# Reading the interface of a three-helix minibinder on an NTF2-family protein

Target, a nuclear transport factor 2 (NTF2) family protein from bacteria, possibly one domain of a longer chain: MSLSIQHQLSDKNESEQCAILSDILNRLFIGDIAVETLFRADYQQNTDGKTLDLVDFKQHVSFLRQHVSKIQFNVVDVCLHENRLGERHFVTITHLDQTESQLEVYMFIRFRDQKIESTHEVTRLISGNIIDRELASAVA

Starting binder, an 80-residue minibinder: SRFERELEELARIVRRVQDLMQPGGRRLEEAMRVVRRLLRRIRRLRRRGYADDPQLRITAFFAEANRRMLRRRLRRQRRQ

Modelled complex:
Amino acid sequence: MSLSIQHQLSDKNESEQCAILSDILNRLFIGDIAVETLFRADYQQNTDGKTLDLVDFKQHVSFLRQHVSKIQFNVVDVCLHENRLGERHFVTITHLDQTESQLEVYMFIRFRDQKIESTHEVTRLISGNIIDRELASAVA
Amino acid sequence: SRFERELEELARIVRRVQDLMQPGGRRLEEAMRVVRRLLRRIRRLRRRGYADDPQLRITAFFAEANRRMLRRRLRRQRRQ
């Protein structure tokens, strides 16, 4: 039985929590962690006002895996309180032609029964092509 | 280049479709018209030899994603 995100972050200092959450996000994207172990089946995501369900999220992640060379997540702020997690992270996307884009994501996560029930995100494209901002919905 | 400028315009249209999908529902049919035009432009660019362009692939994916979301919301609206 895998440990929940809440359990993994408990009793850790902020630096450790950022490192743990970065590792989880990186492993989730590459498929080392199954989406269903972390997310509820009724998961809802709001990214910049666009609502996705779990099927949508999985389709977006699958698309990115097939169409980019590399993705790296770096969590830099984290605050866990009861069933809510606030966090800020950076994403670096390396495209197949080796150009890079970078995004900043602010998100709030709500848990229910030790799984992610919902997320609300705002995103900022730091560098790269305008369309790369839309990739943020796959980098939760 | 002309292709790069068209890609930027298409990306802004992808974002505009999201804006038209705001709560209230009055603009969903407009959003659908906009996304259909967007998809036609993408198909035309593919035929001109840009089918493998990474930015066009991303643009196409999110245009289709927006169309699917619009279809779901329009079906729910019509079931009232």

## The binding site

The site on the target combines a greasy patch with a charged and polar surround. Ile130, Ile131 and Leu135, on one target helix, form the patch together with Phe63 from another. Around them sit His60, Lys50, Asp48, Asp56, Asn129, Arg133 and Glu134.

The binder meets this surface with two of its helices. From helix 1, Ala11 lies against Ile130 and Ile131, while Arg15 forms salt bridges with Asp48 and Glu134. From helix 3, Ile58, Thr59, Phe61 and Phe62 cover the greasy patch and His60, Asn66 hydrogen-bonds to Lys50, and Arg72 forms a salt bridge with Asp56.

Both the structures and the verdicts on binding here come from computation; nothing has been measured at the bench. Each mutant is compared with the current lead, the best design so far, which at the outset is the starting binder.

## Two helices over the Ile130–Ile131 patch

The first mutant carries threonine 59 to isoleucine, in the middle of helix 3. The mutation appears to impair binding to the target, by the model's estimate, and the starting binder stays the current lead. Thr59 rests against the target's Ile131. With isoleucine there, the complex can no longer be modelled with confidence, so no new contact can be read. One plausible inference is that the larger side chain fits poorly in a spot that suits threonine.

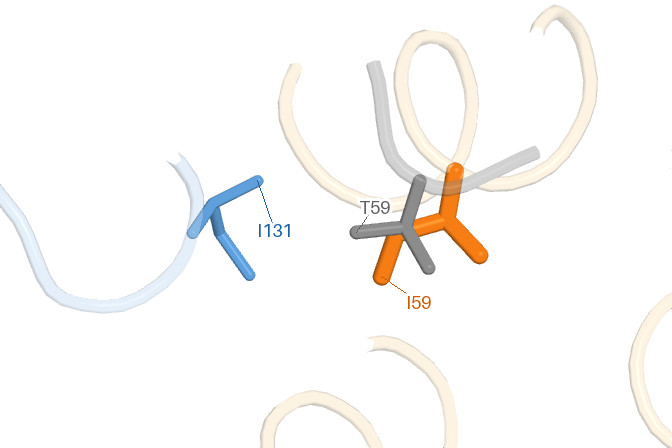
Threonine 59 to isoleucine on the binder, with the target's Ile131; the old side chain is gray, the new one orange and the target blue. Each close-up shows one of several predicted models, with close polar atoms joined by dashes; the discussion ignores those that don't recur across predictions.

The next mutant combines three mutations: glutamate 8 to aspartate on helix 1, and glutamine 55 to serine and phenylalanine 61 to tyrosine on helix 3. Together they yield a binder predicted to grip the target just as firmly as the current lead, which is kept. Asp8 still touches Ile130, as Glu8 does. Ser55 hydrogen-bonds to Asn129, where Gln55 only makes contact. Tyr61 keeps Phe63 but loses His60, and the hydrogen bond from Asn66 to Lys50 disappears. Small gains and losses may cancel here, but the combination can't say which mutation does what.

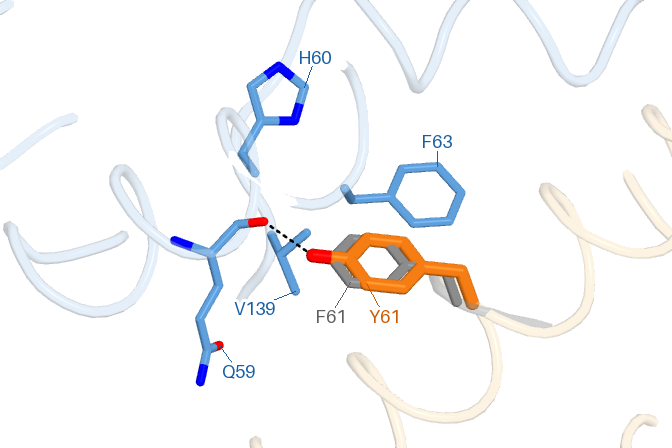
Phenylalanine 61 to tyrosine on the binder, with the target's Gln59, His60, Phe63 and Val139.

Arginine 15 to alanine, on helix 1, comes next. Predicted affinity decreases relative to the current lead, so the arginine stays. Arg15 reaches two acidic target residues, Asp48 and Glu134, through salt bridges, and does so despite lying close to the like-charged Arg133. Alanine has no charge with which to replace those bridges, which probably accounts for the loss, although the mutant's own pose is too uncertain to show what takes their place.

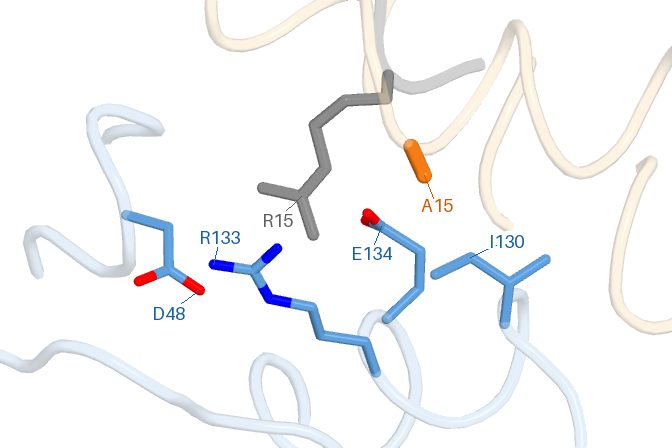
Arginine 15 to alanine on the binder, with the target's Asp48, Ile130, Arg133 and Glu134.

Glutamine 55 to arginine, near the start of helix 3, is a predicted loss for binding, and the current lead is unchanged. Gln55 lies against the target's Asn129, a neutral polar residue. The arginine mutant has no reliable pose. A likely reason is that a long, charged side chain gains little from a neutral partner that glutamine already suits.

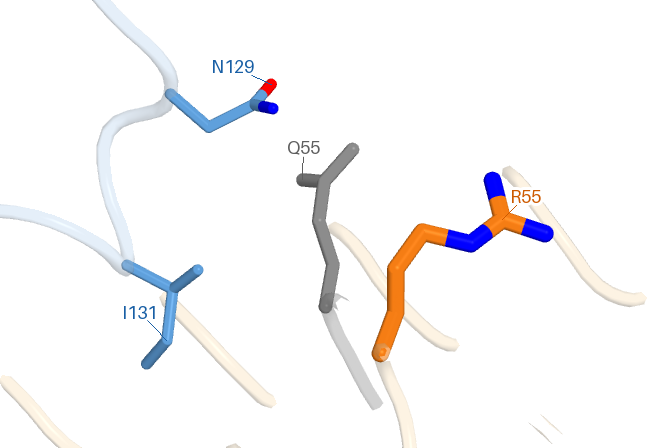
Glutamine 55 to arginine on the binder, with the target's Asn129 and Ile131.

Alanine 11 to serine, on helix 1, adds just one hydroxyl group. Even so, it appears to impair binding severely in the computed comparison, and the current lead keeps its alanine. Ala11 sits directly on Ile130 and Ile131. The serine mutant loses any dependable pose, and the natural inference is that a polar group is unwelcome against two purely hydrophobic side chains.

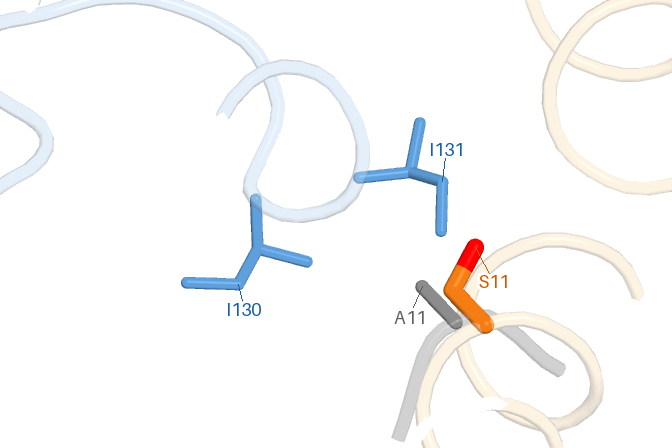
Alanine 11 to serine on the binder, with the target's Ile130 and Ile131.

## The His60 side and the helix edges

The same chemical swap is now made in different surroundings: alanine 65 to serine, on helix 3. This yields a binder predicted to grip the target more firmly than the current lead, and it becomes the new lead. Ala65 makes only marginal contact with His60, whereas Ser65 hydrogen-bonds to it. Nearby, Arg68 gains a hydrogen bond to Gln59 and Met69 now touches Asp56. Serine probably helps because its neighbor here is polar, unlike the isoleucines facing Ala11.

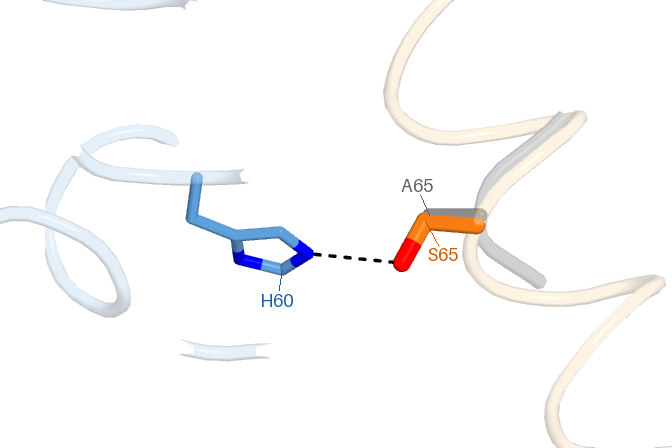
Alanine 65 to serine on the binder, with the target's His60.

Glutamate 8 to aspartate is now tested alone, on the lead that carries Ser65. Predicted affinity increases relative to that lead, and Asp8 is carried forward. The contacts explain little of this. Both side chains touch Ile130, and both are negatively charged. Elsewhere, Gln22 picks up contact with Gly49 while Arg68 loses its hydrogen bond to Gln59. The shorter acid is favored, but the reason remains open.

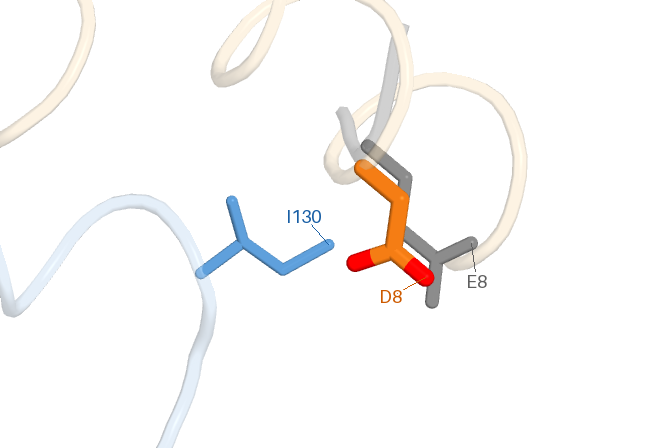
Glutamate 8 to aspartate on the binder, with the target's Ile130.

Arginine 57 to glutamine, on helix 3, is predicted to be binding-neutral, and the current lead keeps Arg57. Arginine and glutamine alike make only marginal contact with Phe63 and His67. Since no salt bridge to the target is at stake, removing the positive charge plausibly costs nothing.

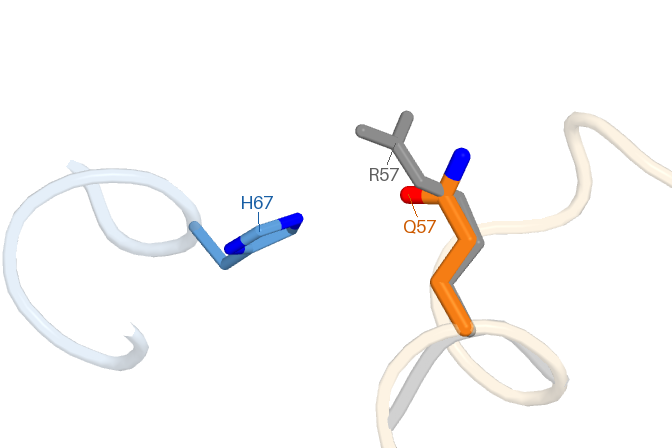
Arginine 57 to glutamine on the binder, with the target's His67.

Another triple mutant follows: glutamine 22 to serine in the loop after helix 1, proline 54 to asparagine at the start of helix 3, and arginine 68 to lysine further along that helix. The combination appears to improve binding to the target, again as a prediction, and all three mutations enter the new lead. Ser22 gives up Gln22's hydrogen bond to the backbone of Asp48 and its contact with Gly49. Asn54, in contrast, hydrogen-bonds to the backbone of His67, where Pro54 has no steady contact. Lys68 forms a salt bridge with Asp56 and a hydrogen bond to Gln59, where Arg68 makes only marginal contact. Arg12 also comes to rest on Ile130, and Ser65 adds a hydrogen bond to Lys50. The new polar contacts may outweigh those lost at position 22, but the three mutations are never separated, so none can claim the credit.

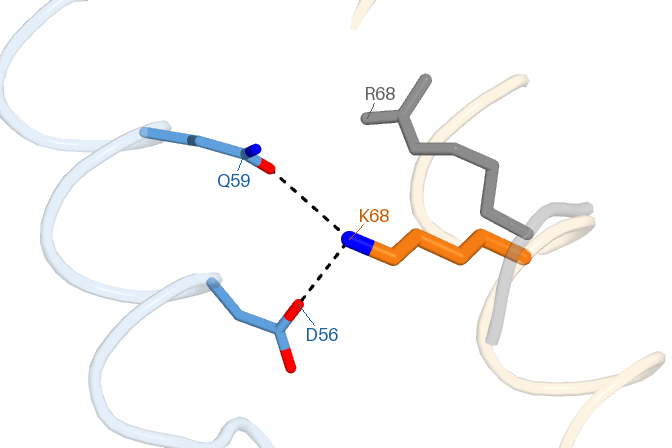
Arginine 68 to lysine on the binder, with the target's Asp56 and Gln59.

## Phe62, Met69 and the periphery

Phenylalanine 62 to threonine replaces a large aromatic side chain on helix 3 with a small, partly polar one. It yields a binder that is predicted to hold the target far less firmly than the current lead, which is retained. Phe62 spans His60, Glu134 and Leu135, linking the polar and greasy parts of the site. Threonine is probably too small to cover that area, and the mutant's pose can't be trusted.

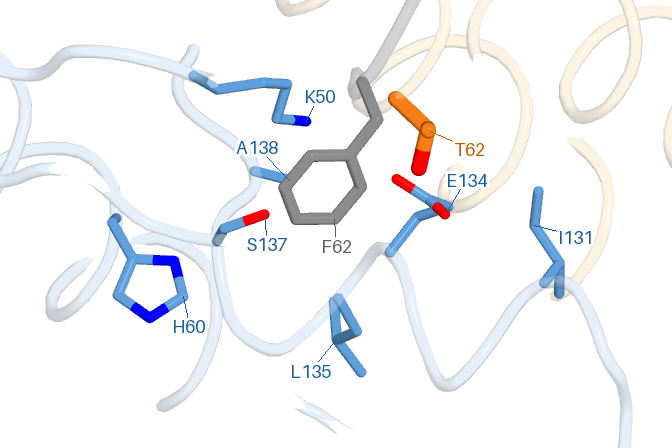
Phenylalanine 62 to threonine on the binder, with the target's Lys50, His60, Ile131, Glu134, Leu135, Ser137 and Ala138.

Methionine 69 to phenylalanine, toward the far end of helix 3, comes next. Predicted affinity decreases sharply relative to the current lead, so Met69 remains. The methionine touches Lys50 and Asp56; the phenylalanine keeps Lys50, trades Asp56 for Thr51, and is accompanied by wider changes. Asp8, Ala11 and Arg12 all lose contact with Ile130, although Arg15 now touches it and Asn54 reaches Leu96. The bulky aromatic ring may disturb how helix 1 settles on the target.

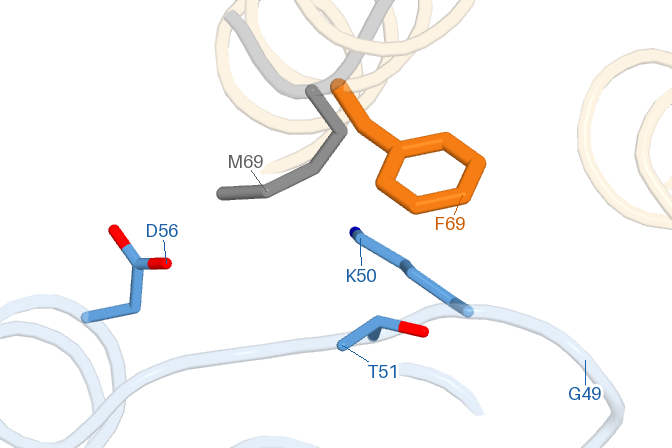
Methionine 69 to phenylalanine on the binder, with the target's Gly49, Lys50, Thr51 and Asp56.

Arginine 27 to histidine, in the loop beyond helix 1, is a binding-neutral change by prediction, and the current lead stands. Neither side chain makes a steady contact with the target. That distance from the interface is probably reason enough for the result.

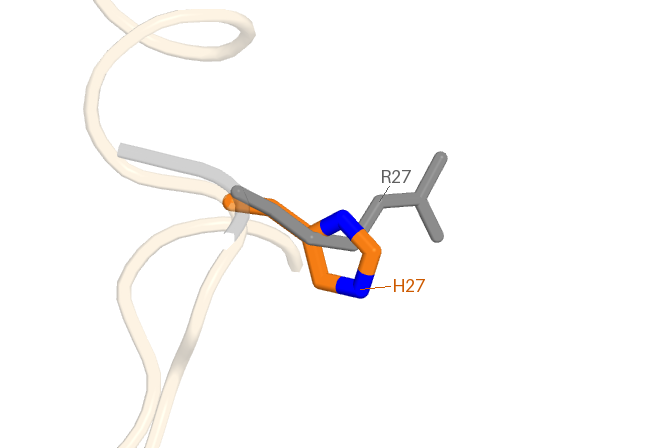
Arginine 27 to histidine on the binder, with no target residue close enough to be drawn.

Arginine 57 to glutamine is tried again, now on the lead that carries Asn54 and Lys68. It appears to have no effect on predicted binding, and Arg57 stays in place. In this context the arginine has a firmer contact with His67, and glutamine preserves it. The positive charge again seems dispensable, as this position offers it no acidic partner.

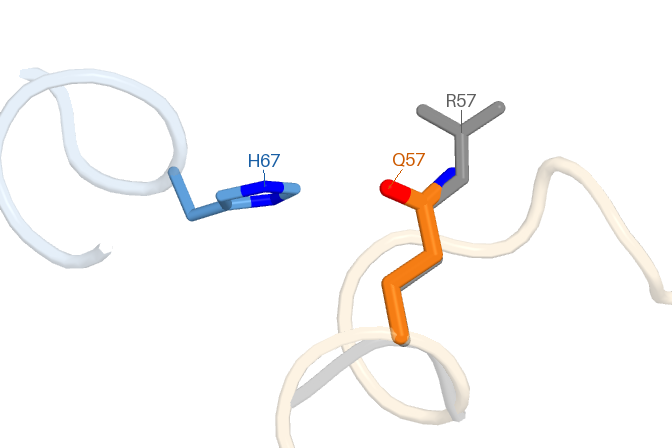
Arginine 57 to glutamine on the binder, in the later lead, with the target's His67.

## The charged corner and the Lys50–His60 flank

Arginine 15 to alanine is also revisited in the newer lead. It yields a binder predicted to grip the target far less firmly, and the lead keeps its arginine. This time the mutant can be modelled. Ala15 touches Ile130, but the salt bridges to Asp48 and Glu134 are gone, as is the contact with Arg133. Asp8, Ala11 and Arg12 lose Ile130, while Asn54 gains Leu96 and Phe62 gains Ala138. The inference is that a small greasy contact can't make up for the missing charge.

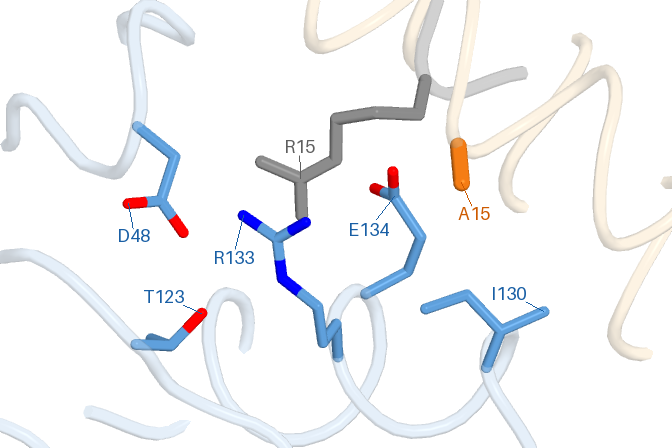
Arginine 15 to alanine on the binder, in the later lead, with the target's Asp48, Thr123, Ile130, Arg133 and Glu134.

Methionine 69 to leucine tests another hydrophobic side chain on helix 3. Predicted affinity matches that of the current lead, which is left as it is. Leu69 keeps Lys50 but loses Asp56. Ser65 also loses its hydrogen bond to Lys50, and Lys68 its salt bridge with Asp56. Those losses would suggest a weaker binder, so the contacts don't explain the neutral result. Leucine is at least closer to methionine in size than phenylalanine is, and that may be why it is tolerated.

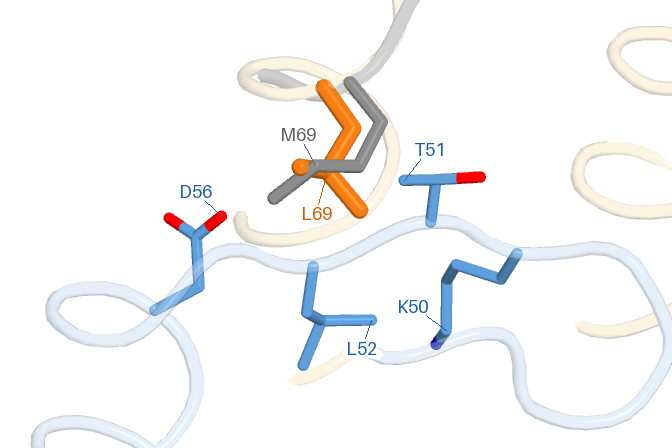
Methionine 69 to leucine on the binder, with the target's Lys50, Thr51, Leu52 and Asp56.

Phenylalanine 61 to tyrosine, seen earlier within a triple mutant, now stands alone. It is a predicted loss for binding, and Phe61 is kept. At first sight the contacts look richer: Tyr61 still covers His60 and Phe63, and adds hydrogen bonds to His60 and to the backbone of Gln59 and His60. Elsewhere, however, Gln18 loses its hydrogen bond to the backbone of Thr47, and Ser65 loses its own to His60. The added hydroxyl may simply cost more than it brings.

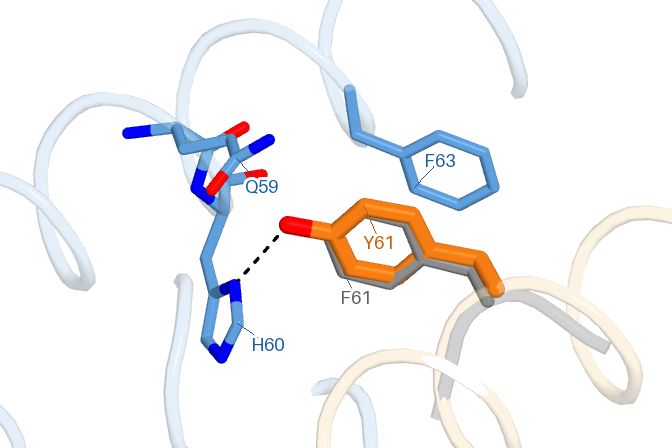
Phenylalanine 61 to tyrosine on the binder, with the target's Gln59, His60 and Phe63.

Arginine 15 to tryptophan puts a large aromatic side chain at the charged corner. The mutation appears to impair binding to the target severely, as modelled, and the current lead is unchanged. No trustworthy pose emerges. Tryptophan has plenty of surface but no positive charge to offer Asp48 and Glu134, which fits the result with alanine.

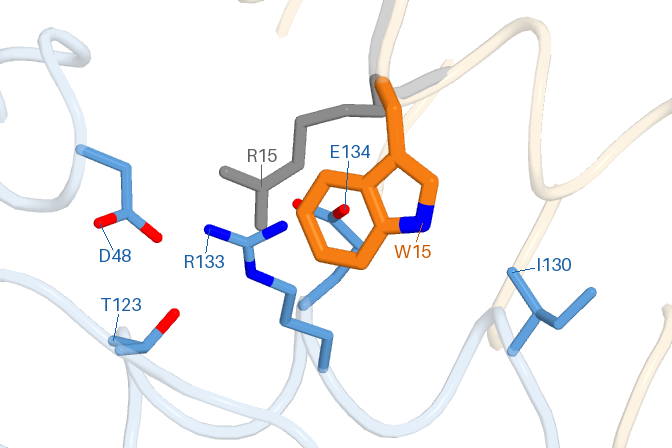
Arginine 15 to tryptophan on the binder, laid onto the earlier design's pose, with the target's Asp48, Thr123, Ile130, Arg133 and Glu134.

Arginine 15 to methionine offers a long, flexible side chain without the charge. It yields a binder expected to grip the target far less firmly than the current lead, so Arg15 again remains. The pose is once more unreliable. Length alone does not seem to replace arginine; the likely missing ingredient is its positive charge.

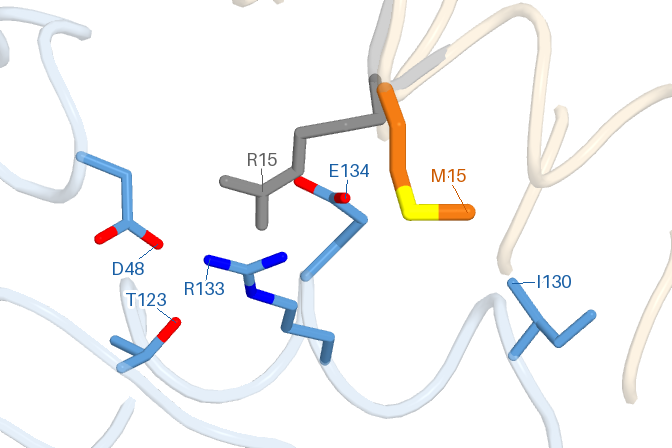
Arginine 15 to methionine on the binder, laid onto the earlier design's pose, with the target's Asp48, Thr123, Ile130, Arg133 and Glu134.

One more triple mutant combines arginine 12 to glutamate and methionine 21 to isoleucine, both on helix 1, with leucine 45 to alanine on helix 2. Predicted affinity drops far below that of the current lead, and none of the three is adopted. Arg12 rests on Ile130, whereas Met21 and Leu45 have no steady contact with the target. The mutant has no dependable pose. Reversing the charge at position 12, on a helix that faces acidic Asp48 and Glu134, may contribute, but the three effects can't be separated.

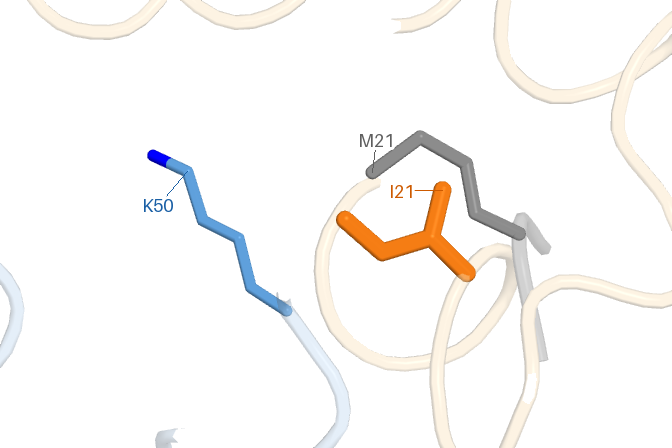
Methionine 21 to isoleucine on the binder, laid onto the earlier design's pose, with the target's Lys50.

## The overall best design

The lead at the close of the run differs from the starting binder by Asp8, Ser22, Asn54, Ser65 and Lys68. It is predicted to bind far better than the start, in a pose modelled with confidence.

Overall best binder: SRFERELDELARIVRRVQDLMSPGGRRLEEAMRVVRRLLRRIRRLRRRGYADDNQLRITAFFAESNRKMLRRRLRRQRRQ

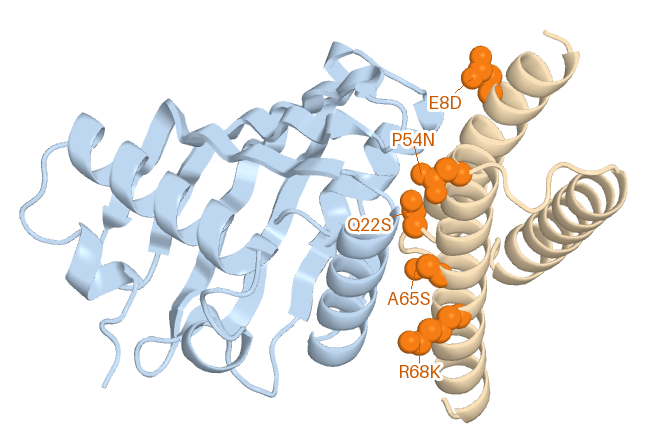
The whole final complex, with the target in pale blue, the binder in pale orange and the side chains that differ from the start as orange spheres.

## What this target wants from a binder

The predictions favor a binder that covers the greasy patch closely and meets the charges around it with opposite ones. Position 15 carries the clearest demand. Alanine, tryptophan and methionine all lose there, so arginine's positive charge, facing Asp48 and Glu134, looks hard to replace. Lysine, which would keep the charge, is untested.

Against Ile130 and Ile131, position 11 needs to be small and nonpolar; even serine is heavily penalized. Position 59 favors threonine over the bulkier isoleucine. Position 62 wants a large aromatic side chain across His60, Glu134 and Leu135. At position 61, phenylalanine is preferred to tyrosine when the swap is tested alone. Position 69 accepts methionine or leucine, but not phenylalanine.

Polar side chains pay where the target is polar. Serine at position 65, beside His60 and Lys50, is the best-supported example. Asn54 at the His67 backbone and Lys68 at Asp56 look sensible too, but they arrive together with Ser22, so their separate worth is unknown. Position 55 suits glutamine facing Asn129 and disfavors arginine; serine there is tested only in company. Aspartate is favored over glutamate at position 8, for reasons the contacts don't reveal.

Positions 57 and 27 tolerate the changes tried, which leaves them room for other design needs. What to avoid is a polar group pressed against the isoleucines, an uncharged side chain at position 15, and extra bulk at positions 59 and 69.